# Designing a minibinder for a Zymoseptoria tritici BTB domain-containing protein

Target sequence: MLGPNFLEGQEQDDHDSKQVMLPDDKPVAMEMMCNIIQHRNGNLPPRPTAMEIYDLAIAADKYDCVMATSLAARAWMQLDSVSNAHDLGLFMLAAYIYAFPEIFFQVTARLVLSYNGSYQTLDNIPGFMEHFGWEVMLCLEEKRSLHAPMVVTGQLNR

Starting binder: MMEEEEEVRRMMRIRLRRLKAELKELAEDDDDDEEEEAEAILEIFELFMEPFIERVERRERRRR

Backbone model:
């Protein structure tokens, strides 16, 4: 493969990196966004996955299309369709990006009530810790500690 | 302009107050298990009240 530092130019120009945000764009999300904006409902998936909805939220926020895609995104965020912590975390972040507090807190309640696994799967969601931080994880862990024996970690018990 | 930004903020604040009242009612009248869960959700709610308001305000500014 080519030497990207040589052929892609140097990363001496951060402003150009911002203009070349396209490498991070998800093609399915960009297609969904464009079809919604152009009112081409026949081209929209009837039931996108939680990851696809999250990818749409990222693209819509990036390109200032949150308002234009808001109705479709809200219609797709059906909590009956998701049941695992990873998908709930994707909805949580997507609802935050869209500013849907009702959905955001319904998802949060589902995470609290249905917790039987590790919240560490939420760390795998891009942007989850960036937007929510350790404060959210601490709130979730406080509920968890009511039923678990004390877990000893060297630094925390000192 | 500024009036629409203020209206968006006001509407979001109304939505958030309604949610807070519902969560508080759950925390005060339920079993101990449900009360603890509602308290955890209320803590997260307090963390995101202002961020939700700022997000809708920023969106309205960029629409112009």
């Amino acid at each position: 493969m080519l030497g990207p530092n040589f052929l892609e130019g140097q990363e001496q120009d951060d402003h150009d990196s911002k203009q070349v945000m396209l490498p991070d764009d998800k093609p399915v999300a960009m297609e969904m966004m464009c079809n919604i904006i152009q009112h081409r409902n026949g081209n929209l998936p009837p039931r996108p996955t939680a990851m696809e909805i999250y990818d749409l939220a990222i693209a819509a926020d990036k390109y200032d299309c949150v308002m234009a895609t808001s109705l479709a995104a809200r219609a797709w965020m059906q909590l009956d369709s998701v049941s695992n912590a990873h998908d709930l975390g994707l909805f949580m972040l997507a609802a935050y990006i869209y500013a849907f507090p009702e959905i955001f807190f319904q998802v949060t309640a589902r995470l609290v009530l249905s917790y039987n696994g590790s919240y560490q799967t939420l760390d795998n969601i891009p942007g989850f810790m960036e937007h929510f931080g350790w404060e959210v994880m601490l709130c979730l862990e406080e509920k968890r500690s009511l039923h678990a024996p004390m877990v000893v970690t060297g630094q925390l018990n000192r | 302009m500024m009036e629409e930004e203020e209206e968006v903020r006001r509407m979001m604040r109304i939505r958030l107050r309604r949610l807070k009242a519902e969560l508080k009612e759950l925390a005060e009248d339920d079993d101990d298990d449900e009360e603890e869960e509602a308290e955890a959700i209320l803590e997260i709610f307090e963390l995101f009240m202002e961020p939700f308001i700022e997000r809708v305000e920023r969106r309205e500014r960029r629409r112009r």

All structures and binding outcomes here are computed predictions, not laboratory measurements.

## Two helices against the target

Mutant 1 carries R15H, E37D and L47I. The binder's R15 touches target P101 and pairs with E102, E37 meets target L113, and L47 grazes target C139. Does predicted binding retain, exceed or fall short of the starting level?

Result: It falls short, so the start remains the running best. The binder shifts, bringing H15 to target F105, D37 to L146 and H147, and I47 to C139. The lost salt bridge may contribute.

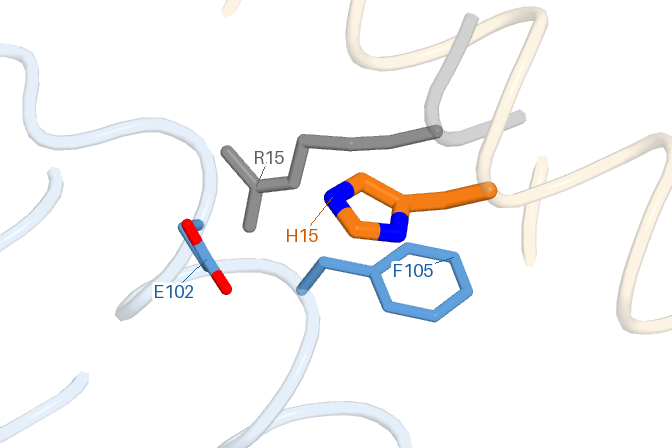
R15H near target E102 and F105, poses overlaid, with the old side chain gray, the new orange and target residues blue. Throughout, dashed lines are the polar contacts of just the one model drawn; only those that persist from model to model count as bonds in the text.

Mutant 2 carries F45A, L47F and R55M. F45 rests on target F105, L47 skims C139, and R55 pairs with target D61 and hydrogen-bonds to I97's backbone. How would it fare against the running best?

Result: Likely worse. In a shifted pose, F47 reaches target C139 and K143, but M55 keeps only Y96. Losing arginine's polar bonds and the ring at 45 probably outweighs the gain.

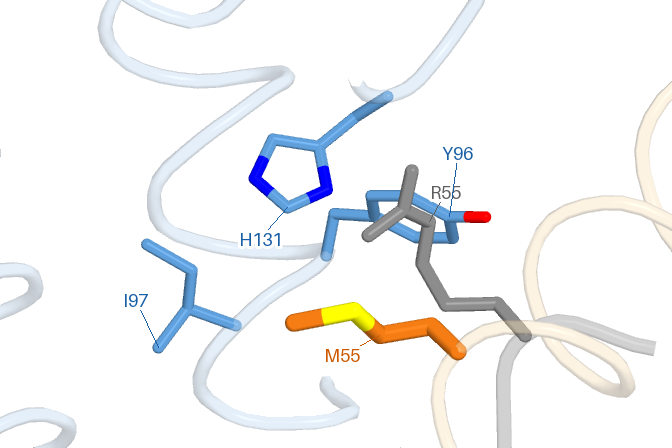
R55M near target Y96 and I97, poses overlaid.

Mutant 3 combines A40L, F52H and R59L. A40 grazes target C139, F52 nestles among Y96, A99, P101, F104 and F105, and R59 bonds to target Y98's backbone. Is this change neutral for binding?

Result: No, it is predicted to be detrimental. The binder moves, H52 holds only target Y96, and L59 has no stable partner. Polar histidine seems a poor filler for this hydrophobic pocket.

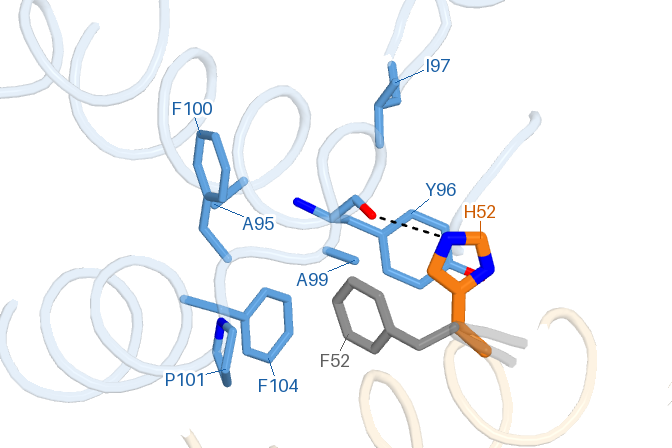
F52H near target Y96, P101 and F104.

Mutant 4 makes L16I, F48Y and F52V. L16 touches target P101, F48 lies against Y96, F104, F132 and V136, and F52 fills the neighboring pocket. How would engagement change?

Result: Predicted engagement weakens greatly, with no reliable pose. A hydroxyl at 48 and a smaller side chain at 52 could both spoil nonpolar packing.

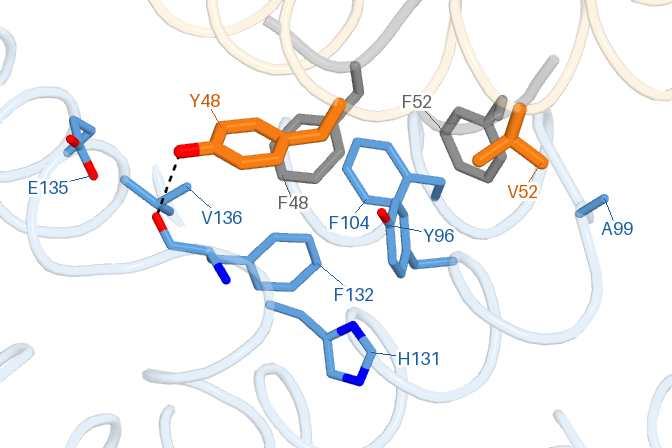
F48Y and F52V near target Y96, F104 and F132.

Mutant 5 carries E37Q, I44V and R59L. E37 meets target L113, I44 meets T108 and C139, and R59 meets V66, M67 and Y98. How should it rank against the running best?

Result: Below it, as modelled. Q37 finds target V112, V44 trades C139 for L140, and L59 keeps only V66. Leucine's side chain cannot hydrogen-bond to Y98, one plausible cost.

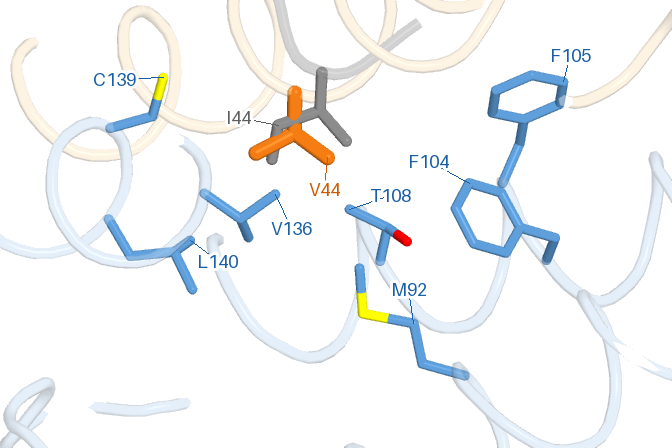
I44V near target T108, C139 and L140.

## The surface from target P101 to L113

Mutant 6 brings E37Q, I41Q and F45Y, where the old residues touch target L113, A109 and F105, respectively. Does it retain, exceed or fall short of the running best's predicted binding?

Result: It falls far short, and its placement is uncertain. Polar groups at 41 and 45 may suit this greasy surface poorly.

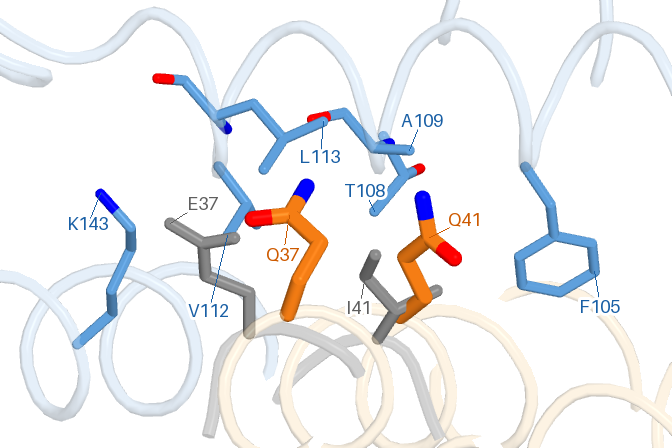
I41Q and E37Q overlaid on the earlier pose, near target A109 and L113.

Mutant 7 carries M12F, I41R and L47M. M12 touches target P101, I41 covers A109, and L47 brushes V136 and C139. How would this binder fare?

Result: Likely far worse than the running best. No dependable pose emerges, though burying a charge against target A109 is a possible cause.

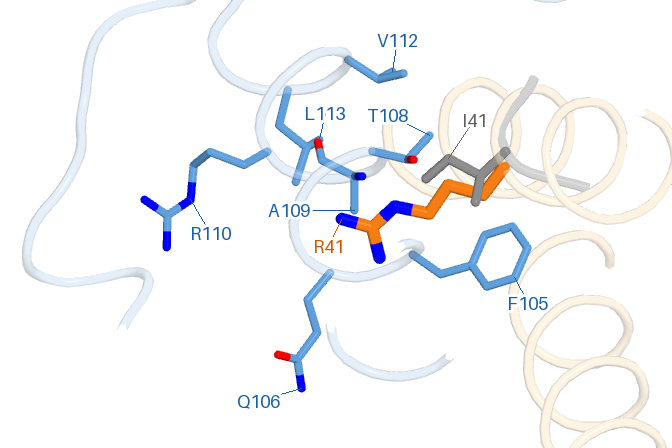
I41R overlaid on the earlier pose, near target A109 and R110.

Mutant 8 combines L16W, E37D and F52Y. L16 contacts target P101, E37 contacts L113, and F52 sits between target Y96 and F104. Is the combination neutral?

Result: No, it is computed to be highly detrimental. Larger side chains at 16 and 52 might crowd the interface, but no trustworthy pose confirms this.

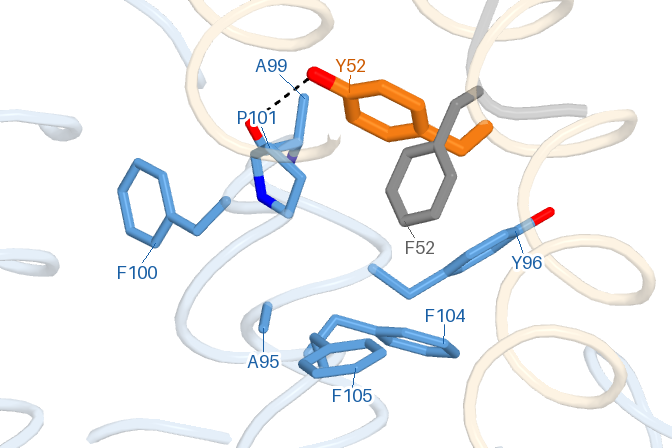
F52Y near target Y96, P101 and F104.

Mutant 9 makes R15S, A40E and I44Y. R15 pairs with target E102, A40 skims C139, and I44 presses on T108 and C139. What happens to engagement?

Result: It is predicted to weaken sharply, leaving the pose unresolved. Tyrosine may be too bulky for position 44.

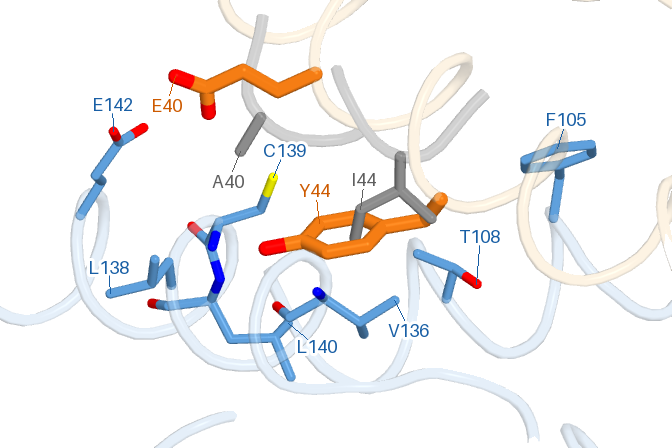
I44Y and A40E overlaid on the earlier pose, near target T108 and C139.

Mutant 10 carries V8T, M11F and R15E. V8 and M11 lack stable contacts, while R15 pairs with target E102 but lies near the positive R74. Where should it rank?

Result: Far above the running best in predicted binding, so all three swaps carry forward. F11 covers target P101, E102 and F105, E15 touches F105, and T8 grazes P101. The binder shifts, and its I44 gains target V112 and K143. New aromatic packing and relief of charge repulsion may both help, though neither is tested alone.

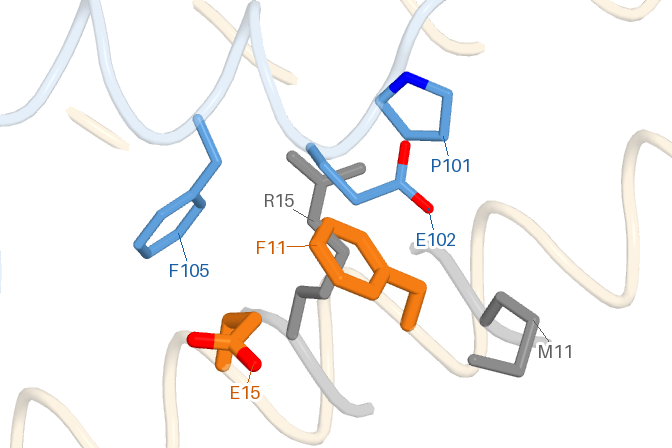
R15E and M11F near target P101, E102 and F105, poses overlaid.

## Along the binder's second helix

Mutant 11 adds E4Q, I44L and L47Y. E4 grazes target A99, I44 sits among V112, C139, L140 and K143, and L47 meets V136 and C139. Does predicted binding match, exceed or fall short of the new running best?

Result: It falls far short, without a credible pose. Altered branching at 44 or added bulk at 47 may disrupt a close fit.

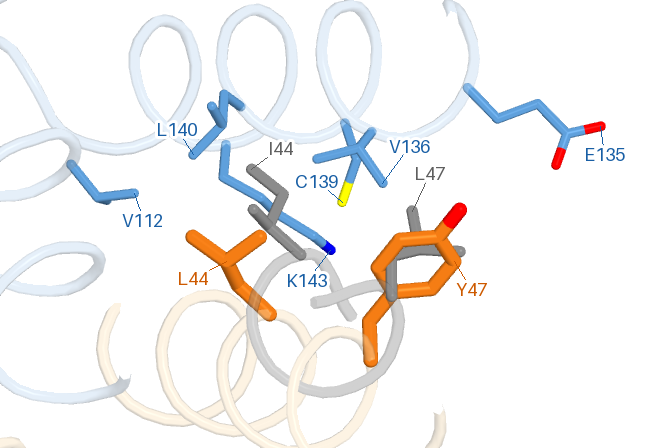
I44L and L47Y near target V112, V136 and C139.

Mutant 12 carries R18V, E37S and R58L. R18 has no regular partner, E37 brushes target K143 and M150, and R58 hydrogen-bonds to target Y96. How would it fare?

Result: Likely far worse, with no settled pose. Leucine cannot make that hydrogen bond, but these light contacts hardly explain so large a drop.

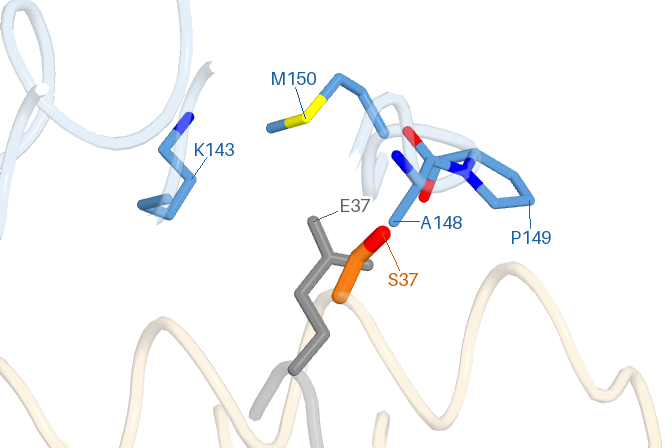
E37S overlaid on the earlier pose, near target K143 and M150.

Mutant 13 introduces R18W, R59Y and R63Y. R18 lacks a lasting contact, R59 bonds to target Y98's backbone, and R63 skims M67. Is trading these arginines for rings neutral?

Result: No, it is predicted to be very detrimental, and the pose is uncertain. The binder's helix end may need arginine's reach and charge.

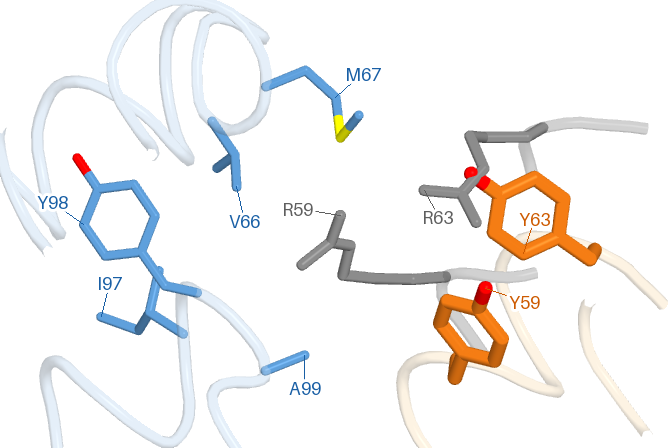
R59Y and R63Y overlaid on the earlier pose, near target M67 and Y98.

Mutant 14 combines I44V, F45Y and F52H. I44 contacts target V112 and L140, F45 lies across F105, T108, A109 and V112, and F52 occupies the Y96 pocket. How would engagement change?

Result: Modelled engagement weakens greatly, with no clear placement. Each swap removes nonpolar bulk or adds polarity, probably eroding the hydrophobic center.

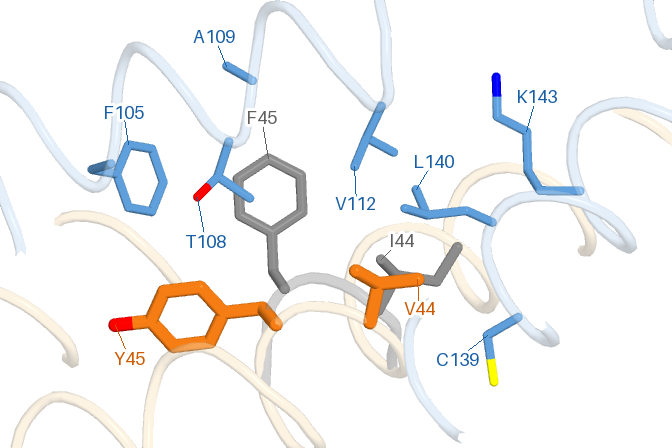
I44V and F45Y overlaid on the earlier pose, near target F105, V112 and L140.

Mutant 15 makes E15I, F45I and R59F. E15 and F45 both touch target F105, and R59 bonds to target Y98. How should it rank?

Result: Far below the running best, by prediction. The pose is unreliable, but losing the ring at 45 and the hydrogen bond at 59 could both matter.

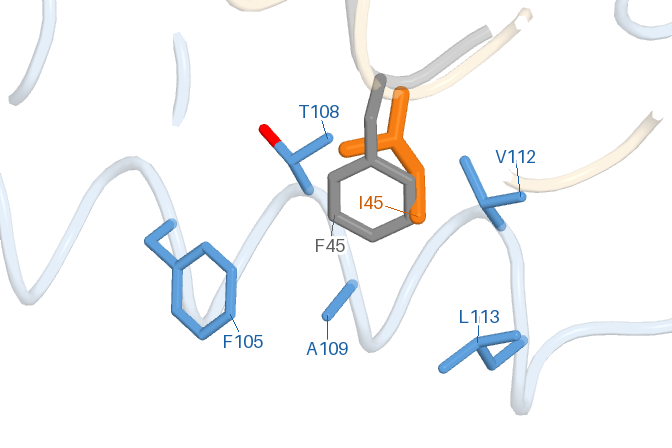
F45I near target F105, A109 and V112.

Mutant 16 carries D33R, E34Q and A40L, at positions with no steady hold on the target. Does it retain, exceed or fall short of the running best's predicted binding?

Result: It exceeds it and becomes the running best. R33 hydrogen-bonds to target L146's backbone, L40 lies against C139, E142 and K143, and Q34 stays free. Extending the interface likely helps. A40L also appears in mutant 3, where the other swaps or the earlier background may mask any benefit.

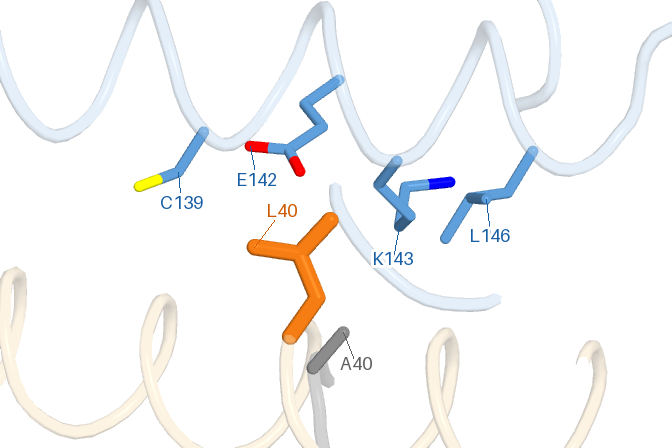
A40L near target C139, E142 and K143.

## Around target Y96 and F104

Mutant 17 adds M12F, E43R and F52H. M12 touches target P101, E43 sits near the like-charged E135, and F52 contacts target Y96, A99, F100, P101 and F104. How would it fare against the running best?

Result: Likely far worse. In a different pose, F12 still meets target P101 and R43 pairs with E142. H52 bonds to target Y96's backbone but loses F100, P101 and F104, suggesting that polar bonds cannot replace this packing.

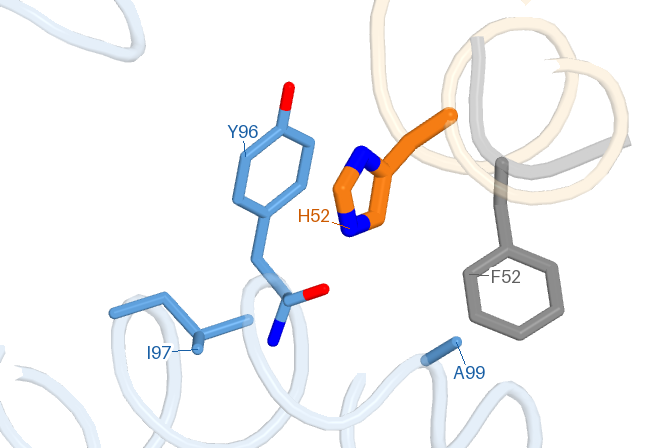
F52H near target Y96 and A99, poses overlaid.

Mutant 18 combines L47M, M49A and F52H. L47 touches target E135 and V136, M49 meets F104, F105 and T108, and F52 also leans on F104. Is this change neutral?

Result: No, it is expected to be strongly detrimental. No firm pose emerges, but the swaps at 49 and 52 may strip packing from target F104.

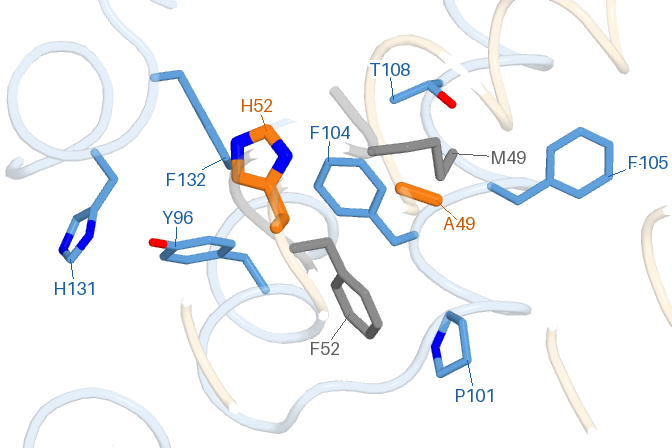
F52H and M49A near target Y96, F104 and F105.

Mutant 19 carries M12F, F52H and R59L. M12 and F52 both contact target P101, while R59 bonds to Y98 and touches A99. How would engagement change?

Result: Predicted engagement weakens severely, with no convincing pose. Every mutant containing F52H loses ground, which implicates histidine without isolating it.

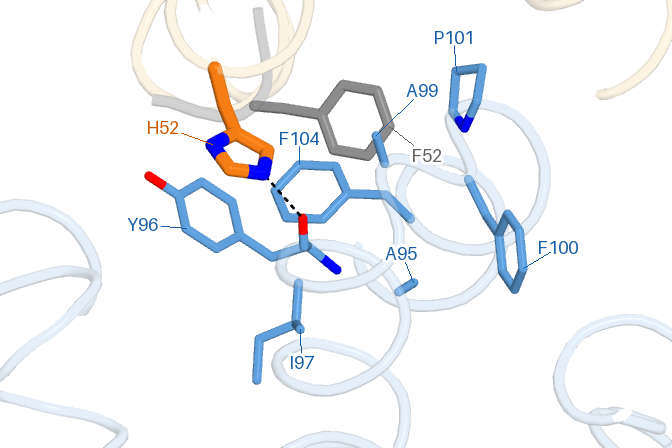
F52H near target Y96, F100 and F104.

## What the target wants

The overall best is mutant 16, carrying V8T, M11F, R15E, D33R, E34Q and A40L. Its interface is confidently modelled, and its predicted binding is far better than the start's.

Final binder: MMEEEEETRRFMRIELRRLKAELKELAEDDDDRQEEEAELILEIFELFMEPFIERVERRERRRR

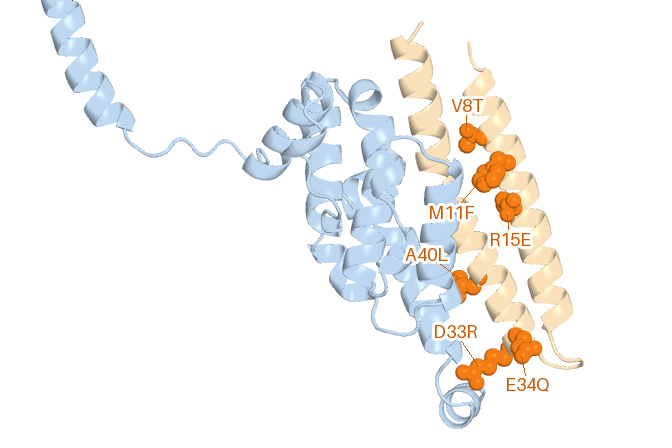
The final complex, with the target pale blue, the binder pale orange and side chains changed from the start as orange spheres.

The predictions favor a hydrophobic stripe on the binder's second helix: isoleucines at 41 and 44 beside target V112, phenylalanines at 45, 48 and 52 against target F105, F104 and Y96, and L47 and M49 alongside. They also favor a ring at 11 over target P101 together with glutamate at 15, and leucine at 40 by target C139 together with arginine at 33. Arginines at 55, 58, 59 and 62 supply polar bonds to target D61 and the stretch from Y96 to Y98.

The predictions disfavor polar or charged residues at 41, reshaping I44, shrinking the central phenylalanines or making them polar, and exchanging the bonding arginines for hydrophobic residues. Because the swaps always come in groups, each single-position preference remains an inference.